The target is a DUF5615 domain-containing protein: MKFLADESVDRPIVERLRQEGHQVLYIAELKPGIPDDAVLNLANQETALLLTTDKDFGELVFRQRLHMHGVILIRLAGVTPVRKAELVALAVREHLSELPRSFAVIMPGIFRVRRVSE

The starting minibinder, our first parent: QASEYIEAYLFWLESILENDDFESAEEMRDYFVSQLEILLELLKDEGYDEDDIEFIEDEIKIAEESDSDDIEKAYELIMELFEEIIERFLQ

In silico complex, binder last:
Amino acid sequence: MKFLADESVDRPIVERLRQEGHQVLYIAELKPGIPDDAVLNLANQETALLLTTDKDFGELVFRQRLHMHGVILIRLAGVTPVRKAELVALAVREHLSELPRSFAVIMPGIFRVRRVSE
Amino acid sequence: QASEYIEAYLFWLESILENDDFESAEEMRDYFVSQLEILLELLKDEGYDEDDIEFIEDEIKIAEESDSDDIEKAYELIMELFEEIIERFLQ
């Protein structure tokens, strides 16, 4: 799977997904400090699923009516970065077929997803 | 009833409202109002009728007129208003 992780995503998460065979473009490595709309445009250009902890990306997607390849919102505040990496990797592994063209939210012990057809 | 796009937006908003750590009643209220303004734009763009538009405009007014500093009361009001939106659009 191809992901684009914005700067809000902890590096251990990015590293764990790469270890599991995913391609992860990480904004902190590629283009630190770019605005959220540029991040979203890059994710769409790369046909990548956006990985973020920033709820404001929903506003950009919906307000601009952008075609989506998928968004994963991570809501794991209070969990250590190593544990976050374990939970995110598990959720991706268990729900891989559901993630394209979807909105997904990862919370402690909870995975929610809603698919949006083209 | 609701377009698939409006349904996805409401799903996203629900997930945020139920699971976010708002620090104050004002922050929660301001966020909710800003989201309803986006919803209003989406409804207008999708061609929803004036009754649907007025419904959301009234919800915004109720939220804006609340001046409670009690975050628990703000949460209760906001979730009540949001539930009415869900019932109207996601039956």
């Amino acid at each position: 799977m191809k992901f684009l992780a914005d700067e809000s995503v902890d590096r251990p998460i990015v590293e764990r997904l790469r270890q599991e065979g995913h391609q992860v473009l990480y904004i902190a490595e590629l283009k630190p400090g770019i605005p959220d709309d540029a991040v979203l445009n890059l994710a769409n250009q790369e046909t990548a699923l956006l990985l973020t902890t920033d709820k404001d990306f929903g506003e950009l997607v919906f307000r601009q009516r952008l075609h989506m390849h998928g968004v994963i919102l991570i809501r794991l505040a209070g969990v250590t970065p190593v544990r976050k990496a374990e939970l995110v990797a598990l959720a991706v592994r268990e729900h891989l077929s559901e993630l394209p063209r979807s909105f997904a939210v990862i919370m402690p012990g909870i995975f929610r997803v809603r698919r949006v057809s083209e | 009833q609701a377009s698939e796009y409006i349904e996805a937006y409401l799903f996203w908003l629900e997930s945020i409202l139920e699971n976010d750590d708002f620090e104050s009643a004002e922050e929660m209220r301001d966020y909710f109002v800003s989201q309803l303004e986006i919803l209003l734009e989406l409804l207008k763009d999708e061609g929803y009728d004036e009754d649907d538009i007025e419904f959301i405009e009234d919800e915004i007014k109720i939220a804006e007129e609340s001046d409670s500093d009690d975050i628990e009361k703000a949460y209760e009001l906001i979730m009540e208003l949001f539930e009415e939106i869900i019932e109207r659009f996601l039956q």

Every structure and binding outcome here is a computed prediction, and none comes from an experiment.

Problem: Binder Ile16 rests against target Lys55. Is I16V a substitution I'd regret ordering?

Solution: Not really; predicted binding is about unchanged, and the parent stays. Valine still reaches Lys55, so isoleucine's extra carbon seems dispensable.

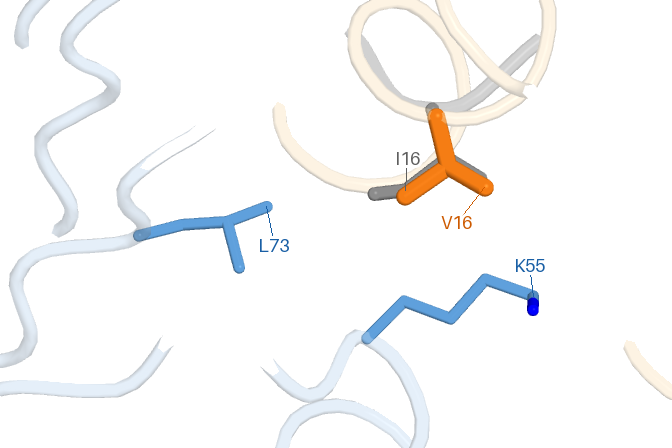
I16V near Lys55 and Leu73, with the old side chain gray, the new one orange and target residues blue. These views use one predicted model apiece and draw its polar contacts as dashes; some don't hold up in repeat predictions, and the text doesn't count them.

Problem: Binder Tyr5 hydrogen-bonds to the backbone of target Val61 and Phe62 and touches Arg65; both it and Tyr9 lean on Phe62. Is binding impaired by Y5E/Y9H?

Solution: No, it's predicted to be preserved, and we keep the parent. Glu5 only grazes the target, while His9 holds Phe62. New bonds from binder Glu27 and Tyr31 to target Lys55 may compensate.

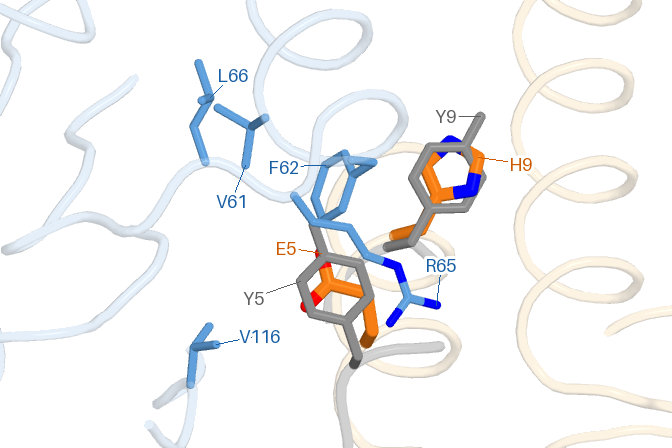
Y5E/Y9H near target Val61, Phe62 and Arg65.

Problem: Binder Glu4 hydrogen-bonds to target Ser117, while Tyr5 and Ile16 meet target Phe62 and Lys55. What would you expect from E4Q/Y5Q/I16Q?

Solution: Expect much weaker binding; the parent stays. No reliable bound arrangement emerges, so we cannot apportion blame among the three glutamines.

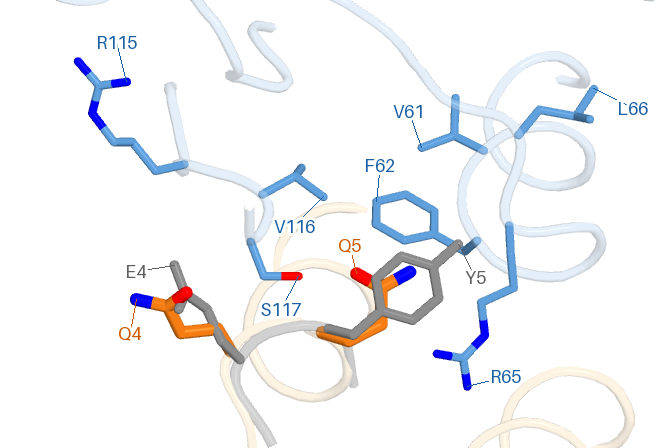
E4Q/Y5Q near target Phe62, Arg65 and Ser117.

Problem: Binder Glu7 forms a salt bridge with target Arg114, as Asp20 does with target Lys55 and Arg75. Does binding rise after E7K/D20E?

Solution: No, it stays about flat in the prediction, leaving the parent in place. Glu20 keeps both bridges. Lys7 puts a positive charge beside Arg114, perhaps offset by binder Glu4, which gives up target Ser117 to pair with that arginine.

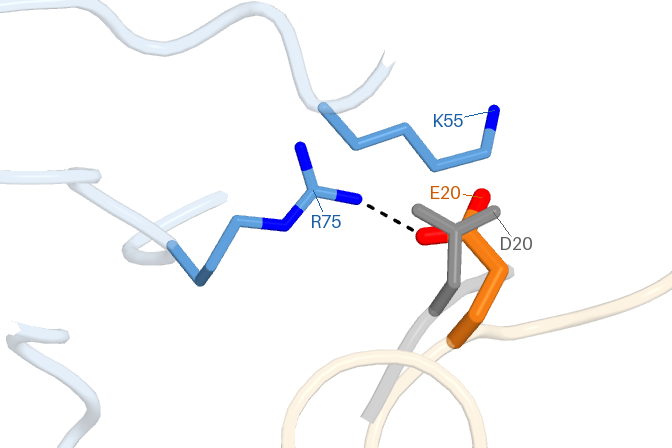
D20E near target Lys55 and Arg75.

Problem: Binder Ser15 touches target Val105, and Gln35 hydrogen-bonds to target Glu59. How does S15N/Q35M look for binding?

Solution: Promising: predicted binding improves, and this variant becomes the parent. Asn15 keeps Val105 and adds packing and a hydrogen bond with target Arg112. Met35 lies against Glu59 without the hydrogen bond. Either asparagine's reach or methionine's nonpolar surface could be helping.

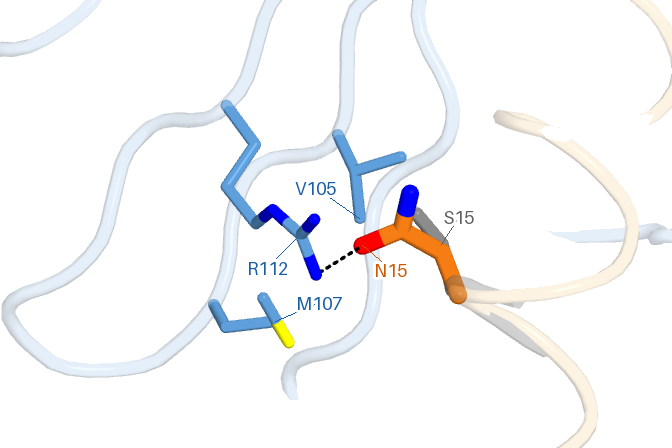
S15N near target Val105, Met107 and Arg112.

Problem: Binder Glu4, Asn15 and Ile16 engage target Ser117, Arg112 and Lys55, respectively. Would I regret ordering E4Q/N15S/I16V?

Solution: Probably; computed binding gets worse, so we keep the parent. All three partners remain, but Ser15 hydrogen-bonds to Arg112 without nestling against it. Since I16V alone is neutral in the starting design, suspicion falls on the shorter serine or the lost charge at position 4.

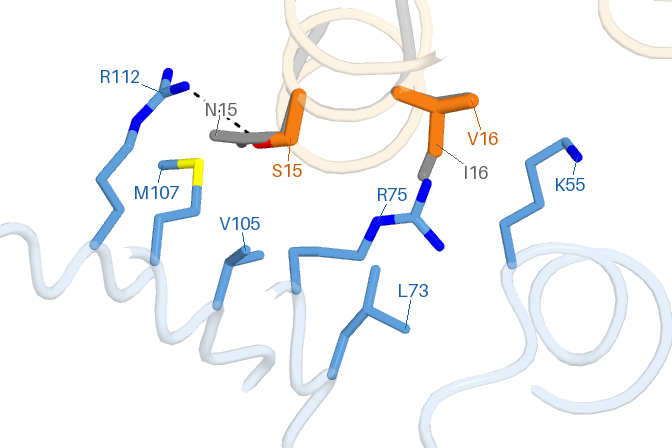
N15S/I16V near target Lys55, Val105 and Arg112.

Problem: Binder Ile6 and Leu40 have no lasting contact with the target. Is binding impaired by I6V/L40A?

Solution: Yes, predicted binding is impaired, and the variant is dropped. Neither new residue engages the target. Smaller side chains may support the binder's helices less well, which would fit the loss of hydrogen bonds to target Leu66 and Arg65.

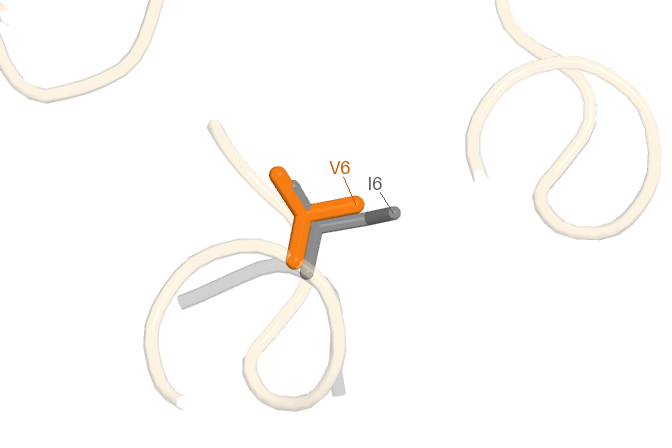
I6V, with no target residue close enough to draw.

Problem: Binder Glu7 and Asp45 pair with target Arg114 and Arg65, and Asn19 touches target Met107. What would you expect from E7A/N19Q/D45F?

Solution: Expect stronger binding, probably; this is our new parent. Ala7 merely brushes Arg114, Gln19 keeps Met107, and Phe45 lies against Arg65. Binder Ile38 also gains target Phe62. Aromatic rings suit arginine's flat, charged end, but no single substitution can claim the credit.

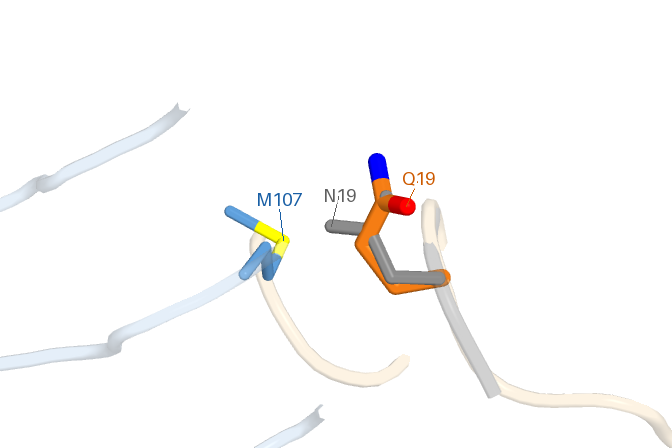
N19Q near target Met107.

Problem: Binder Tyr5 now hydrogen-bonds to the backbone of target Val61 and Leu66, while Asp20 bridges target Lys55 and Arg75. Does binding rise after Y5M/D20P?

Solution: No, it is predicted to fall, and the parent stands. Met5 touches only target Arg65, and Pro20 loses both salt bridges. Because an earlier variant tolerates losing Tyr5, proline's missing charge or rigid backbone is a plausible cause.

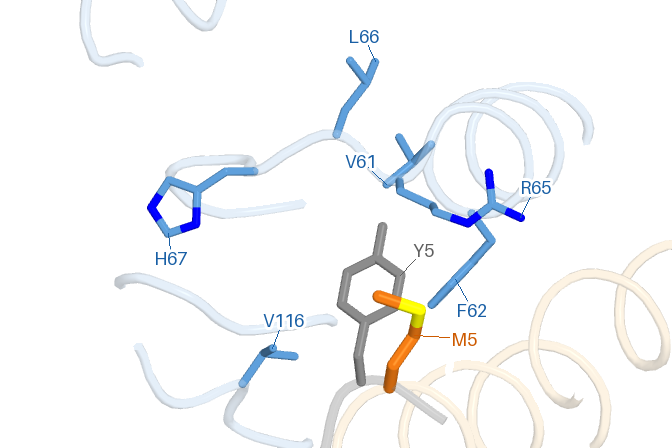
Y5M near target Val61, Phe62, Arg65 and Leu66.

Problem: Binder Lys44, in the second helix, makes no persistent target contact. How does K44E look?

Solution: Poor; modelled binding deteriorates sharply, so lysine stays. Glu44 also finds no target partner, while binder Tyr5 loses target His67 and binder Ile38 loses target Phe62. These small shifts don't explain so large a drop.

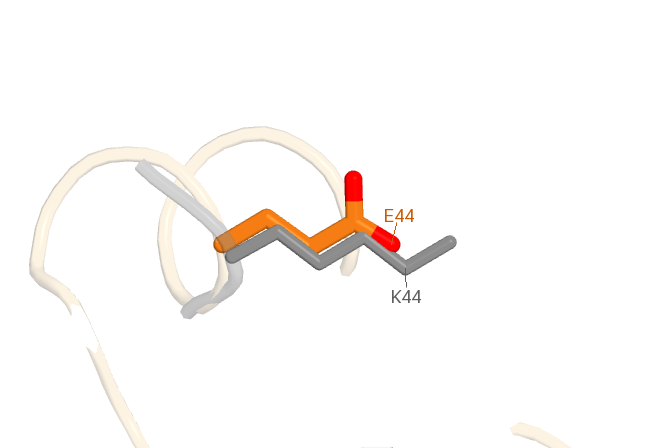
K44E, with no target residue within drawing range.

Problem: Binder Glu18 forms a salt bridge with target Arg112. Is E18V something I'd regret ordering?

Solution: Probably; predicted binding gets far worse, and we keep glutamate. Val18 loses touch with the target, and contacts at binder Tyr5 and Ile38 slip too. The charge pair likely matters, although valine's poor fit in helices may contribute.

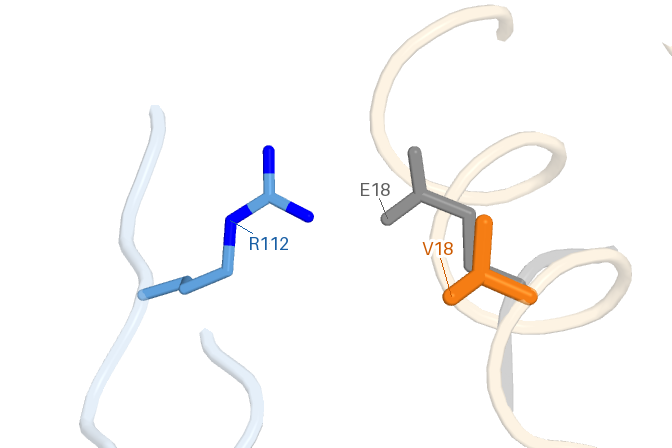
E18V near target Arg112.

Problem: Binder Ala7 only skims target Arg114. Is binding impaired by A7D?

Solution: Yes, severely, in the prediction; alanine stays. Asp7 gains a salt bridge with Arg114, but binder Tyr5 loses target Leu66 and His67, and binder Ile38 loses target Phe62. Perhaps aspartate, a weak helix former, disturbs the fit more than its charge can repay.

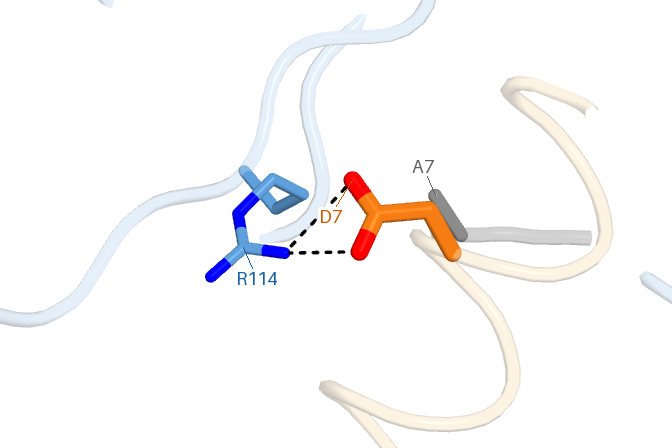
A7D near target Arg114.

Problem: Binder Tyr9 sits against target Phe62. What would you expect if we applied Y9L?

Solution: Expect stronger binding, and we carry this variant forward. Leu9 keeps Phe62, binder Glu27 pairs with target Lys55, and binder Ser34 hydrogen-bonds to target Glu59 and Arg63. A compact hydrophobic side chain may let the second helix settle better.

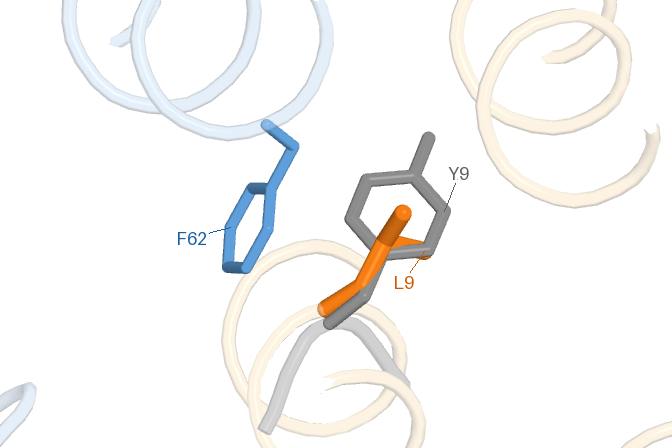
Y9L near target Phe62.

Problem: Binder Ala8 tucks against target Phe62 and Phe103. Does binding rise after A8F?

Solution: No, computed binding falls steeply, and the parent remains. Phe8 additionally reaches target Arg114, Arg115 and Val116, but binder Tyr5 loses its bond to target Val61, and binder Asp20 releases target Lys55. The ring probably acts as a wedge where only a small group fits.

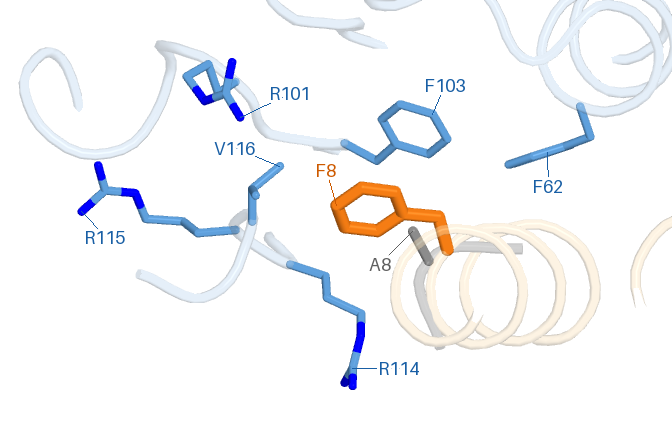
A8F near target Phe62, Phe103, Arg114, Arg115 and Val116.

Problem: Binder Asp20 bridges target Lys55 and Arg75, while Leu42 and Phe45 press on target Arg65. How does D20E/L42E/F45M look?

Solution: Poor; predicted binding deteriorates, so the parent stays. Glu20 keeps its bridges, Glu42 forms one with Arg65, and Met45 still touches that arginine. With D20E tolerated in an earlier pair, Arg65 may prefer its leucine and aromatic neighbours.

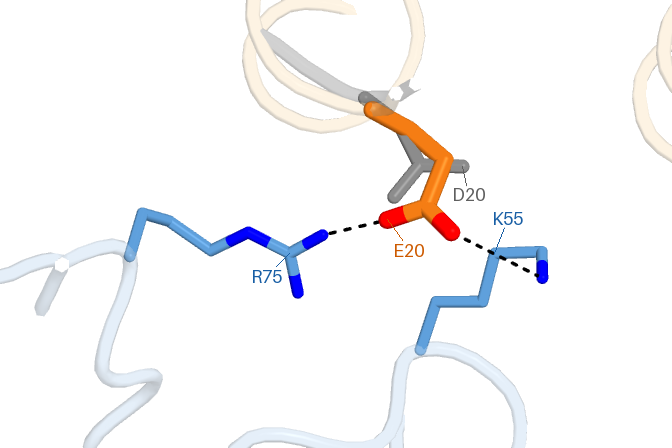
D20E beside target Lys55 and Arg75.

Problem: Binder Phe22 and Tyr31 both touch target Lys55, and Tyr31 hydrogen-bonds to its backbone. Would I regret ordering F22L/Y31W?

Solution: Probably; modelled binding gets worse, and we set the variant aside. Trp31 bonds to target Glu59 instead, Leu22 scarcely reaches Lys55, and binder Asp20 and Glu27 lose their bridges to it. Dismantling this cluster is the likely cost.

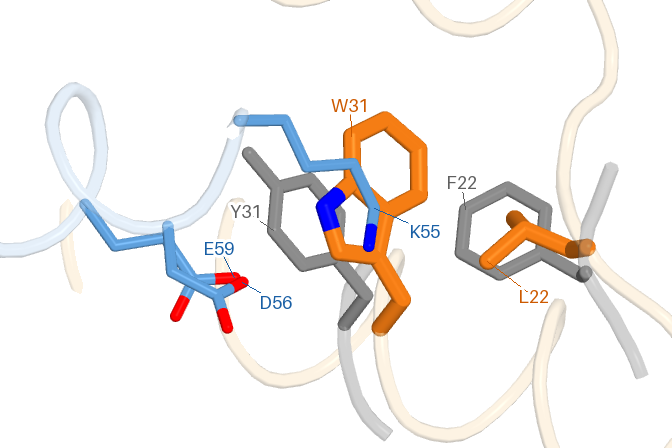
F22L/Y31W near target Lys55, Asp56 and Glu59.

Problem: Binder Phe11 covers target strand residues including Phe103, Val105 and Val113; Trp12 meets target Lys55, Gly58, Phe62, Val71, Leu73 and Phe103. Is binding impaired by F11M/W12Y?

Solution: Yes, predicted binding is greatly impaired, and the parent stays. The variant cannot be placed on the target with confidence. These large rings probably anchor the interface, though we cannot separate their contributions.

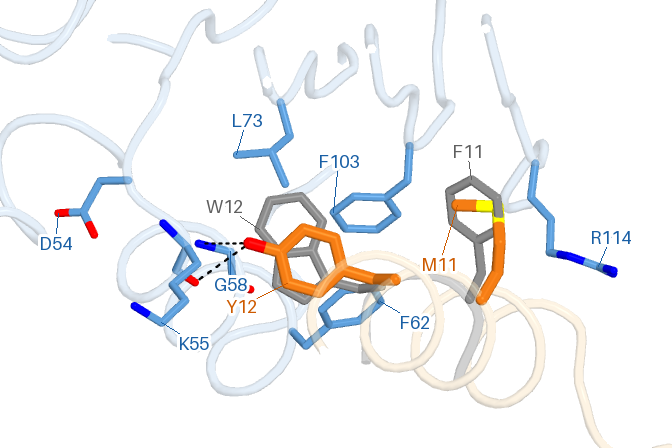
F11M/W12Y near target Lys55, Phe62, Leu73 and Phe103.

The best design carries E7A/Y9L/S15N/N19Q/Q35M/D45F and is predicted to bind far better than the start: QASEYIAALLFWLENILEQDDFESAEEMRDYFVSMLEILLELLKFEGYDEDDIEFIEDEIKIAEESDSDDIEKAYELIMELFEEIIERFLQ

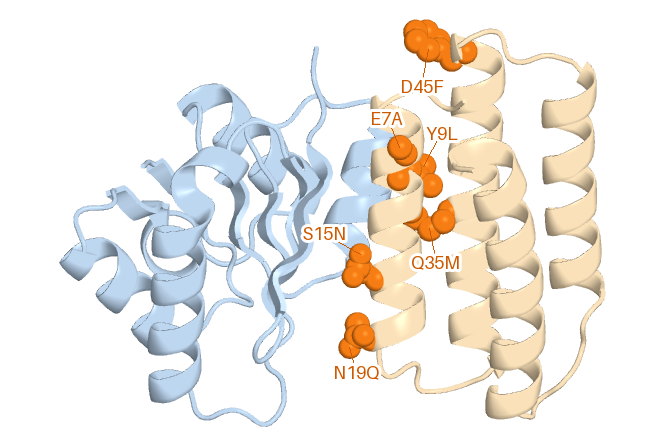
The final complex, with the target pale blue, the binder pale orange and side chains changed from the start as orange spheres.

So what does this target want? The predictions favor a hydrophobic face on the binder's first helix, set against target Phe62, Phe103 and their neighbours: large rings at Phe11 and Trp12, a small Ala8 and a compact Leu9.

Around that core, they favor binder Asn15 and acidic Glu18 facing target Arg112, and acidic Asp20 and Glu27 with aromatic Phe22 and Tyr31 surrounding target Lys55. Binder Met35 beside target Glu59, and nonpolar Leu42 and Phe45 against target Arg65, also appear suitable, though the evidence comes from combined substitutions.

They argue against bulk at binder position 8, aspartate at 7, valine at 18, glutamate at 44, and trimming Ile6 and Leu40 together. An added salt bridge does not guarantee better predicted binding, and residues outside the interface can still matter.